User: The target is the bacterial RNA-binding protein KhpA: MATEKDQAFLEFVVKELVDNPKDVKVVRAVDEMGVLLTLDISAEDMGKIIGRQGNTAKAIRTLLRVVGMKNNARVNLKINEPEGGKGPASRSVDEAMEDLKV

The starting antibody Fv is: VH: EVQLVQSGAEVKKPGASVKVSCKASGYTFTNHSMHWVRQAPGQGLEWIGGIDPSRGRIIYRRKFQGRVTMTADTSTSTVYMELSSLRSEDTAVYYCARQLLYFPAYWGQGTLVTVSS VL: DVQVTQSPSSLSASVGDRVTITCRSSQSAENILGNNVLSWYLHKPGKAPQLLIYEASTRASGVPDRFSGSGSGTDFTLTISSLQPEDFATYYCMQEHKGRMTFGQGTKVEIK

The predicted pose of the binder on its target:
């Protein structure tokens, strides 16, 4: 049975990387295909979590996978786009990716 | 174990609205997003939008923006989809589907909505 | 908006045939985490859609191994290695992109 160590790890790492740690929310779901951690952060912090060419986000996913394996669980990460009901915010992930393509 | 039970078939006139319900059981309602997908006669599947009950996060397909409203009632574990300004091309079977990982996987039985004059 | 196109729109085949359905997207299905978020569904009249393949190539629980998925980026393939009588249905690919989902137009597989 998966523990909450995967969620605690993700929250800790993300809160240390962002400027708005109070906006960090993680919802944990367990299904037959493993654990899904769904992460929300403020729009202005998206670039910090994604990183150049997505490298920060990929590193976080890799570490979560290791944490999951220690607890006999497959841990999957989903990063939500900022606030789906706010039109301009729904595009911030693409903008962060473009800004980081240097 | 995951069960999604939808409200019954509806017959509506053009210009009216319809509200379809989807009652969920067998899982923690707020932990999973719910999607609505429709299929018109002779057509393929068409995603309408999705709602995350824990965050109130809602994303609509742009085609439906302004005509569709999705809501969730956590006290009854029920998601609603309301489609307004109905047209004959809105005649379809409407499905709710609970997300598994990144994609809809557990489906309701479907609700036929017929729009005719 | 993402556009997802399947080929062919329909096909007729016999039991035992190898069937190949392709899916092409206007946007890469690889998300920021490096996952190809593309799935395949089977849909029969009067029944809800059934998930067959997720993340391009992973079979969902209970799906026979005659179903396989492959591809990455914008081009994906569903293969049924030996068609069975229960396999004639309409097949859909579906891509998730930025929280929005797009189904292909469907491929109807009919038995001769």
């Amino acid at each position: 049975m998966a523990t909450e160590k995967d969620q605690a790890f993700l929250e800790f790492v993300v809160k240390e990387l962002v400027d708005n740690p109070k906006d960090v929310k993680v919802v944990r779901a367990v299904d037959e295909m493993g654990v899904l951690l769904t992460l929300d952060i403020s729009a202005e912090d998206m670039g910090k979590i994604i990183g150049r060419q997505g490298n920060t986000a990929k590193a976080i996913r890799t570490l979560l996978r290791v944490v999951g394996m220690k607890n006999n669980a497959r841990v999957n990460l989903k990063i939500n786009e900022p606030e789906g009901g706010k039109g301009p915010a729904s595009r911030s992930v693409d903008e962060a990716m473009e800004d980081l393509k240097v | 174990e995951v069960q999604l039970v939808q409200s019954g078939a509806e017959v509506k006139k053009p210009g009216a609205s319809v509200k379809v319900s989807c009652k969920a059981s067998g899982y923690t309602f707020t932990n999973h997003s719910m999607h609505w997908v429709r299929q018109a006669p002779g057509q393929g599947l068409e995603w309408i939008g999705g709602i995350d009950p824990s965050r109130g996060r809602i994303i609509y397909r742009r085609k439906f923006q302004g005509r569709v409203t999705m809501t969730a009632d956590t006290s009854t574990s029920t998601v609603y989809m309301e489609l307004s300004s109905l047209r004959s091309e809105d005649t379809a079977v409407y499905y709710c589907a609970r997300q598994l990982l990144y994609f809809p996987a557990y489906w309701g039985q479907g609700t036929l909505v017929t729009v005719s004059s | 908006d993402v556009q997802v196109t399947q080929s062919p729109s329909s096909l007729s085949a016999s039991v035992g045939d190898r069937v190949t359905i392709t899916c092409r997207s206007s946007q890469s299905a690889e998300n920021i985490l490096g996952n190809n978020v593309l799935s395949w569904y089977l849909h029969k009249p009067g029944k809800a859609p059934q998930l067959l393949i997720y993340e391009a190539s992973t079979r969902a629980s209970g799906v026979p191994d005659r179903f396989s998925g492959s591809g990455s980026g914008t081009d994906f393939t569903l293969t049924i290695s030996s068609l069975q009588p229960e396999d004639f249905a309409t097949y859909y690919c579906m891509q998730e992109h930025k929280g929005r989902m797009t189904f292909g137009q469907g491929t109807k597989v009919e038995i001769k």

Where do they meet?

Reply: VH lies across KhpA's strands and its D31 to M33 loop, while VL reaches helical residues around I50 and R61. Nothing here is assayed: structures and binding effects alike are computed. Numbering is sequential along each chain, and residues without a VH or VL label are the target's.

User: Evaluate VH S33P with VL L33F/Y54L against the start. VH S33 has no stable contact, VL L33 touches A57, R61 and L77, and VL Y54 touches M33.

Reply: This mutant probably outperforms the start and becomes the incumbent. VL F33 keeps leucine's contacts and adds K78 and I79, VL L54 still meets M33, and VH P33 remains unengaged. The larger ring may fill the space between helix and strand better, though no mutation is isolated.

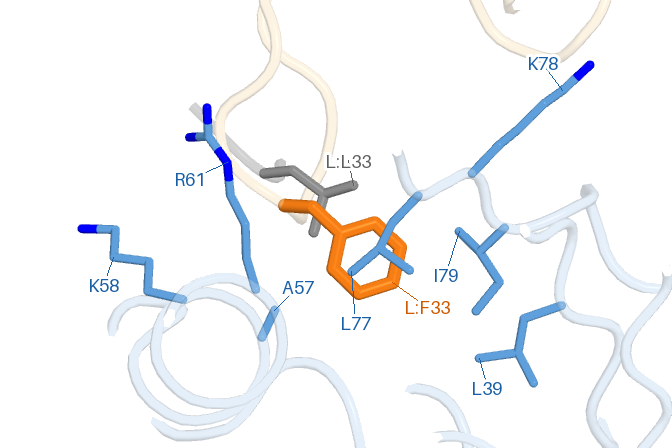
VL L33F, old side chain gray and new orange, with target residues including R61, K78 and I79 in blue. Dashes in these pictures mark polar contacts in a single prediction; some don't hold up in repeat predictions, and the text doesn't count them.

User: Choose a label for VH R55F/R98G/Y102N: beneficial, detrimental or neutral. The arginines pair with D40 and D31 respectively, and the tyrosine lies against L36 and N76 to K78.

Reply: Detrimental, by prediction. VH F55 covers K25, V27, T38 and D40, but both salt bridges disappear, and VH N102 only grazes K78, losing a hydrogen bond to L77's backbone. Stripping two CDR-H3 contacts plausibly does the damage.

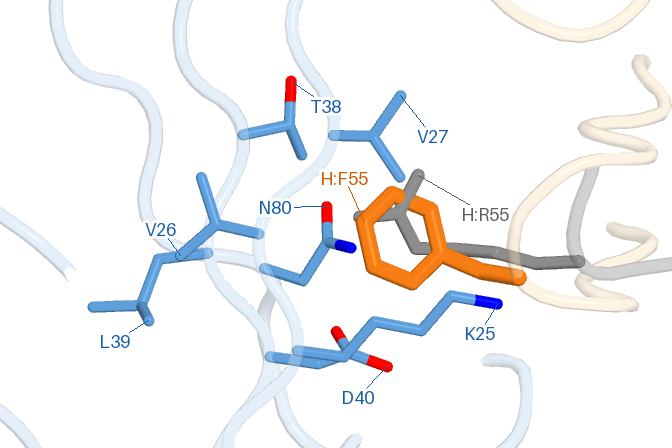
VH R55F beside K25, V27, T38 and D40.

User: Is VH R57Y/R98I with VL S61G a weaker or stronger partner? VH R57 touches N80 and E81, VH R98 pairs with D31, and VL S61 skims E32 and M33.

Reply: Far weaker, the prediction suggests. No reliable binding arrangement emerges, so contacts cannot explain it. Isoleucine cannot keep the D31 salt bridge, which is one possible cause.

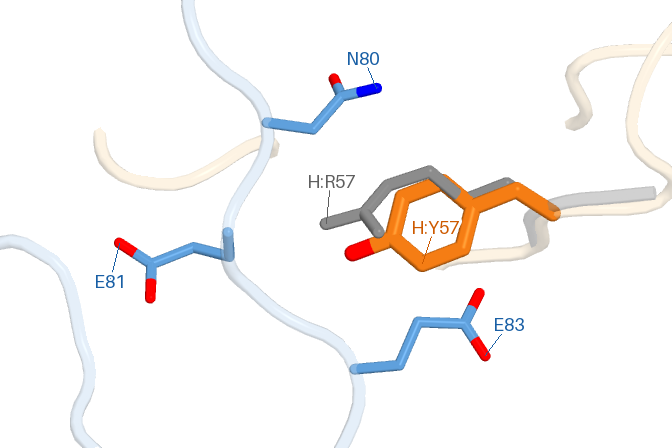
VH R57Y overlaid on the incumbent's pose, near N80, E81 and E83.

User: Tell me whether VL G34W improves affinity. The glycine's backbone hydrogen-bonds to R61.

Reply: No, predicted affinity drops. Tryptophan rests on K78 instead, the binder shifts, and VH Y102 leaves N76 and L77. This loop may need glycine's small size or flexibility to approach R61.

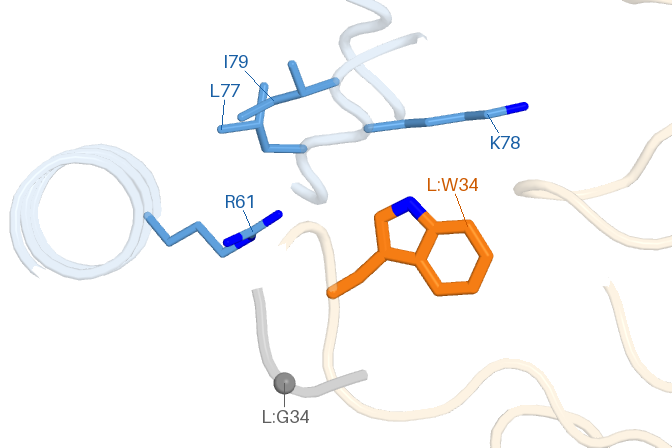
VL G34W near R61 and K78, with the old binder overlaid on the new pose.

User: How does VH R57I compare with the incumbent? The arginine lies along N80 and E81 and hydrogen-bonds to E81's backbone.

Reply: It probably underperforms. Isoleucine merely brushes D40 and N80, apparently lacking the reach and polar tip for that bond.

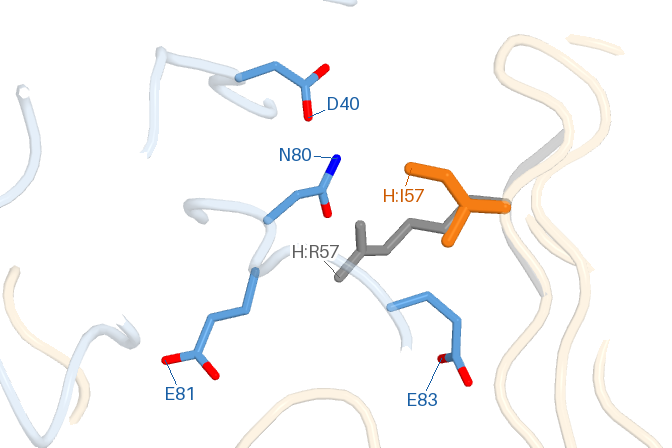
VH R57I near D40, N80 and E81.

User: Which label fits VH R55F alone? The arginine touches V27, hydrogen-bonds to T38's backbone and pairs with D40.

Reply: Beneficial, as modelled, so it joins the incumbent. Phenylalanine spreads over K25, V27, T38 and D40, while VH S54 gains V27 and VH N31 bonds to R28's backbone. Covering this partly nonpolar patch seems to outweigh the lost polar bonds. That also points to VH R98G/Y102N as the liability in the earlier triple mutant.

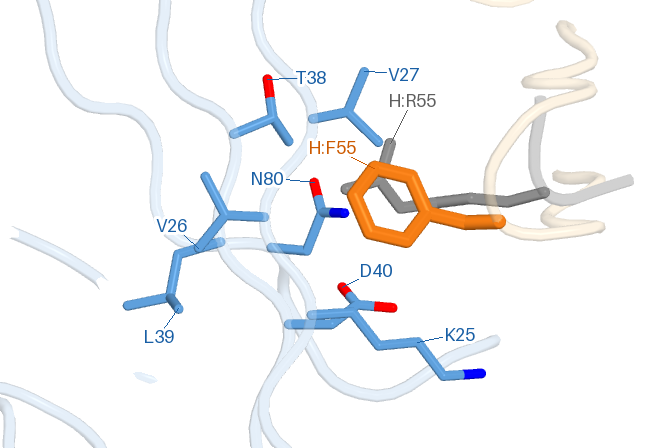
VH R55F against K25, V27, T38 and D40.

User: Is VH R57G/L100V/L101Y weaker or stronger? VH R57 holds N80 and E81, VH L100 touches D31 to M33, and VH L101 touches N76.

Reply: Much weaker, it appears from the model, and differently docked. VH G57 skims P88 and A89, VH V100 keeps only M33, and VH Y101 meets N76 and K78. Shortening two contacting side chains may unseat the binder, but the three effects cannot be separated.

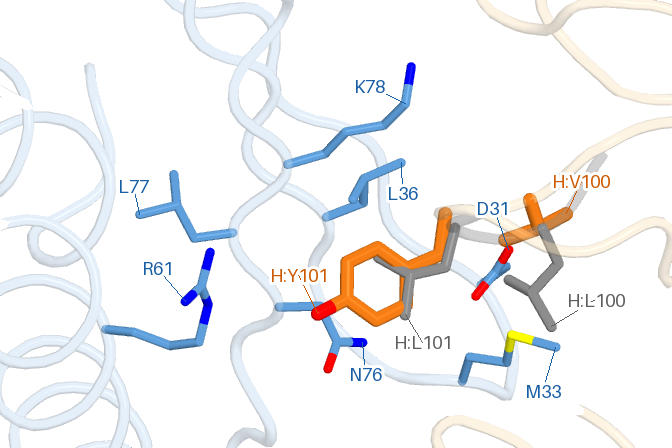
VH L100V/L101Y near M33, N76 and K78, with the old binder overlaid on the new pose.

User: Does VH N31Y/F55R/L101G improve affinity? VH N31 touches V27 and R28, VH F55 covers the V27 patch, and VH L101 meets N76.

Reply: No, computed affinity falls. In a shifted pose, VH Y31 keeps V27 without the R28 bond, VH R55 pairs with D40, and VH G101 hardly reaches L36 and K78. Undoing the favorable phenylalanine probably contributes.

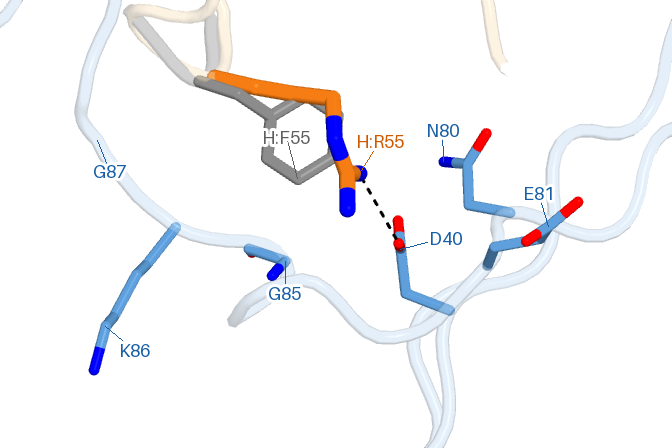
VH F55R near D40 and N80, with the old binder overlaid on the new pose.

User: Evaluate VH G56A with VL I32R/L54F. VH G56 grazes E83, VL I32 touches V93 and M97, and VL L54 touches M33.

Reply: It probably trails the incumbent. The pose moves, with VL R32 meeting I50 and pairing with E81, VL F54 staying on M33, and VH A56 finding no lasting partner. The new salt bridge may not repay the lost nonpolar packing, though any of the mutations could matter.

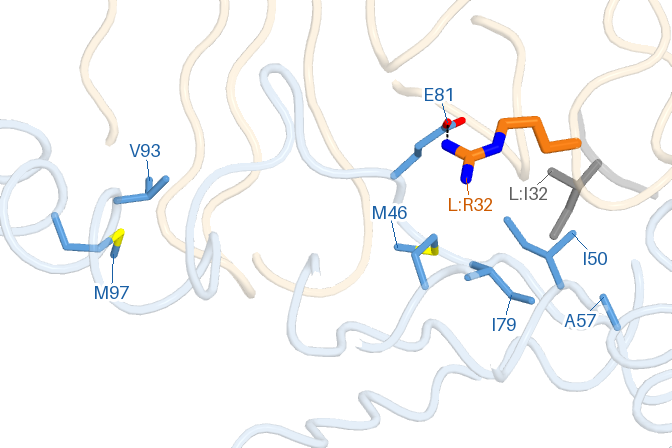
VL I32R among I50, E81, V93 and M97.

User: Choose a label for VL I32Q alone, replacing that same contact with V93 and M97.

Reply: Detrimental, according to the prediction. Glutamine sits loosely near I50, K58, I79 and V93, and VL F33 loses K58. These largely hydrophobic surroundings seem to prefer a nonpolar side chain, consistent with the arginine mutant.

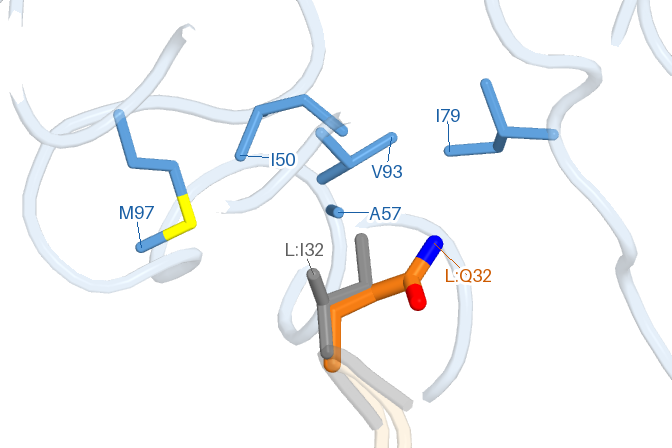
VL I32Q among I50, I79, V93 and M97.

User: Does VH R57V make a weaker or stronger partner? The arginine still holds N80 and E81's backbone.

Reply: Weaker, going by the model. Valine only grazes N80, the E81 bond goes, and the binder shifts. Like isoleucine, it is presumably too short and nonpolar.

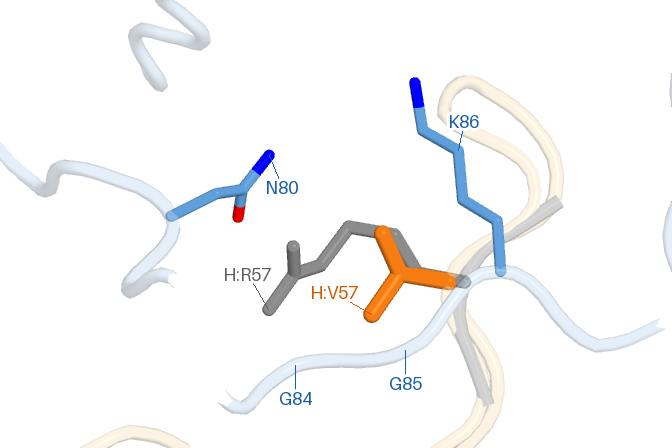
VH R57V near N80 and G84, with the old binder overlaid on the new pose.

User: Tell me whether VH L100K improves affinity. The leucine rests against D31, E32 and M33.

Reply: No, affinity is expected to drop. Lysine forms a salt bridge with E32 but gives up D31 and M33, and VH F55 loses T38 and D40. Although this loop is acidic, broad packing seems worth more than an added charge pair.

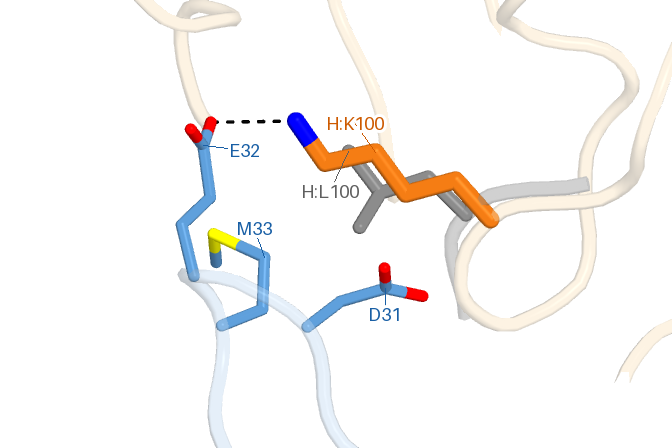
VH L100K beside D31, E32 and M33.

User: Evaluate VH N31T. The asparagine touches V27 and hydrogen-bonds to R28's backbone.

Reply: It probably matches the incumbent, which stays. Threonine loses that bond but touches V27 and A29, and VH H32 gains a hydrogen bond to D31, plausibly an even trade.

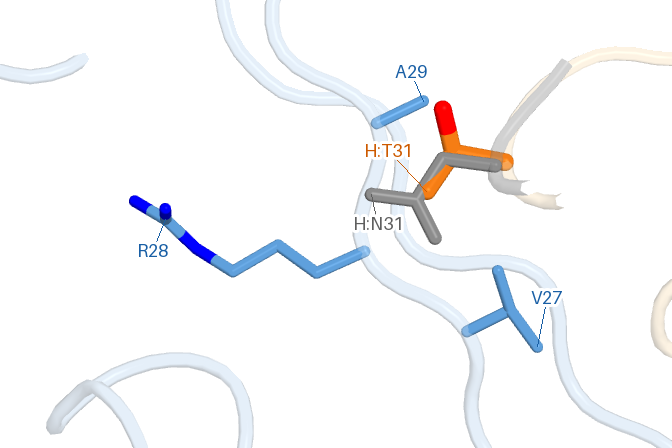
VH N31T beside V27, R28 and A29.

User: Which label suits VH R57Y alone, given arginine's contacts with N80 and E81?

Reply: Neutral, as predicted, so arginine stays. Tyrosine lies on N80 and G84 and preserves the bond to E81's backbone. Reach and hydrogen bonding, which isoleucine and valine lack, therefore seem more important here than charge.

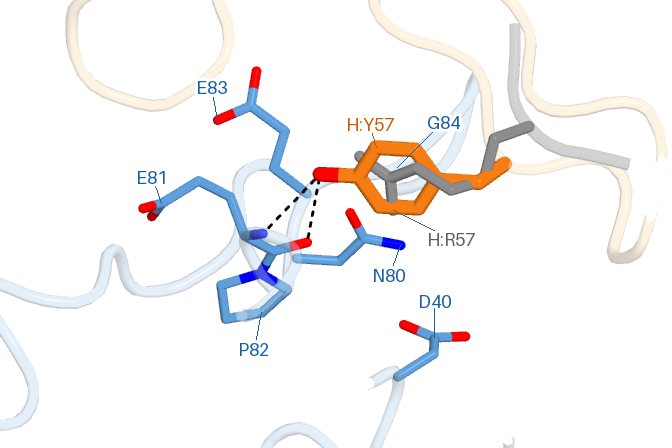
VH R57Y near N80, E81 and G84.

User: Is VH L100F weaker or stronger? Again, the leucine spans D31 to M33.

Reply: Stronger, it appears from the prediction, making it the new incumbent. Phenylalanine keeps D31 and M33 and extends to L36 and N76. The binder shifts, bringing VH Y106 onto D31 and VH L101 onto K78, while VH N31, H32 and S54 lose contacts along V27 to A29. The ring likely helps by spanning the loop and neighboring strands.

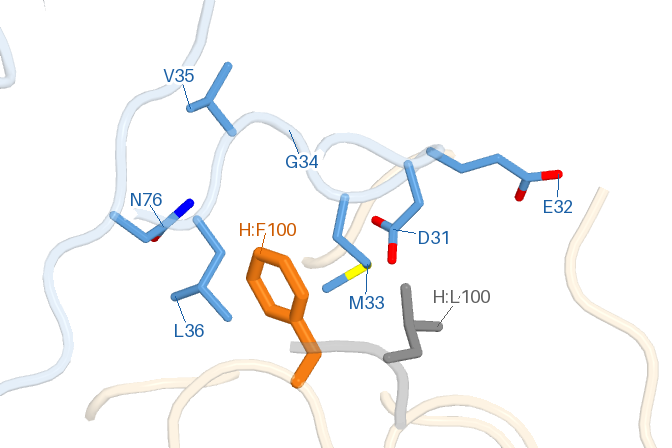
VH L100F among D31, M33, L36 and N76.

User: Which design is best overall?

Reply: The one carrying VH S33P/R55F/L100F and VL L33F/Y54L, predicted to bind far better than the start: VH: EVQLVQSGAEVKKPGASVKVSCKASGYTFTNHPMHWVRQAPGQGLEWIGGIDPSFGRIIYRRKFQGRVTMTADTSTSTVYMELSSLRSEDTAVYYCARQFLYFPAYWGQGTLVTVSS VL: DVQVTQSPSSLSASVGDRVTITCRSSQSAENIFGNNVLSWYLHKPGKAPQLLILEASTRASGVPDRFSGSGSGTDFTLTISSLQPEDFATYYCMQEHKGRMTFGQGTKVEIK

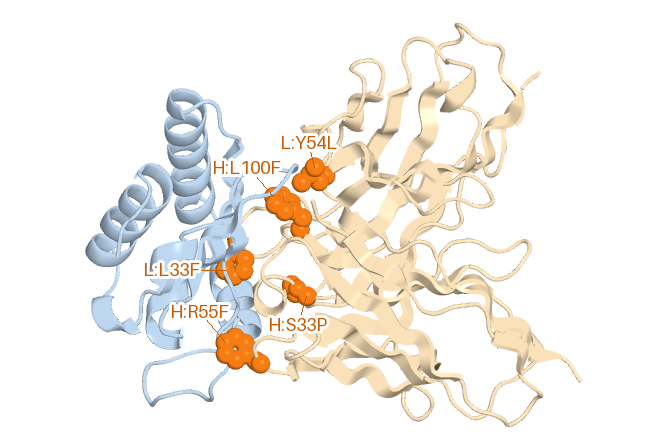
The final complex, with KhpA pale blue, the binder pale orange and side chains that differ from the start as orange spheres.

User: What does this target want from a binder?

Reply: The predictions favor nonpolar packing held in place by specific polar bonds. Around D31 and M33, that means phenylalanine at VH 100, the VH R98 salt bridge and the VH Y106 hydrogen bond, with VH L101 and Y102 against K78. On the helical side, they favor hydrophobic VL I32 and F33 near I50, and VL G34 with its backbone bonded to R61, though VL F33 is never tested alone.

They also favor phenylalanine at VH 55 and a long hydrogen-bonding residue, arginine or tyrosine, at VH 57. Neither position is a main contact in the final pose, so those preferences may depend on how the binder sits.

They disfavor short nonpolar residues at VH 57, lysine at VH 100, polar residues at VL 32, tryptophan at VL 34, and removing VH R98 and Y102 together.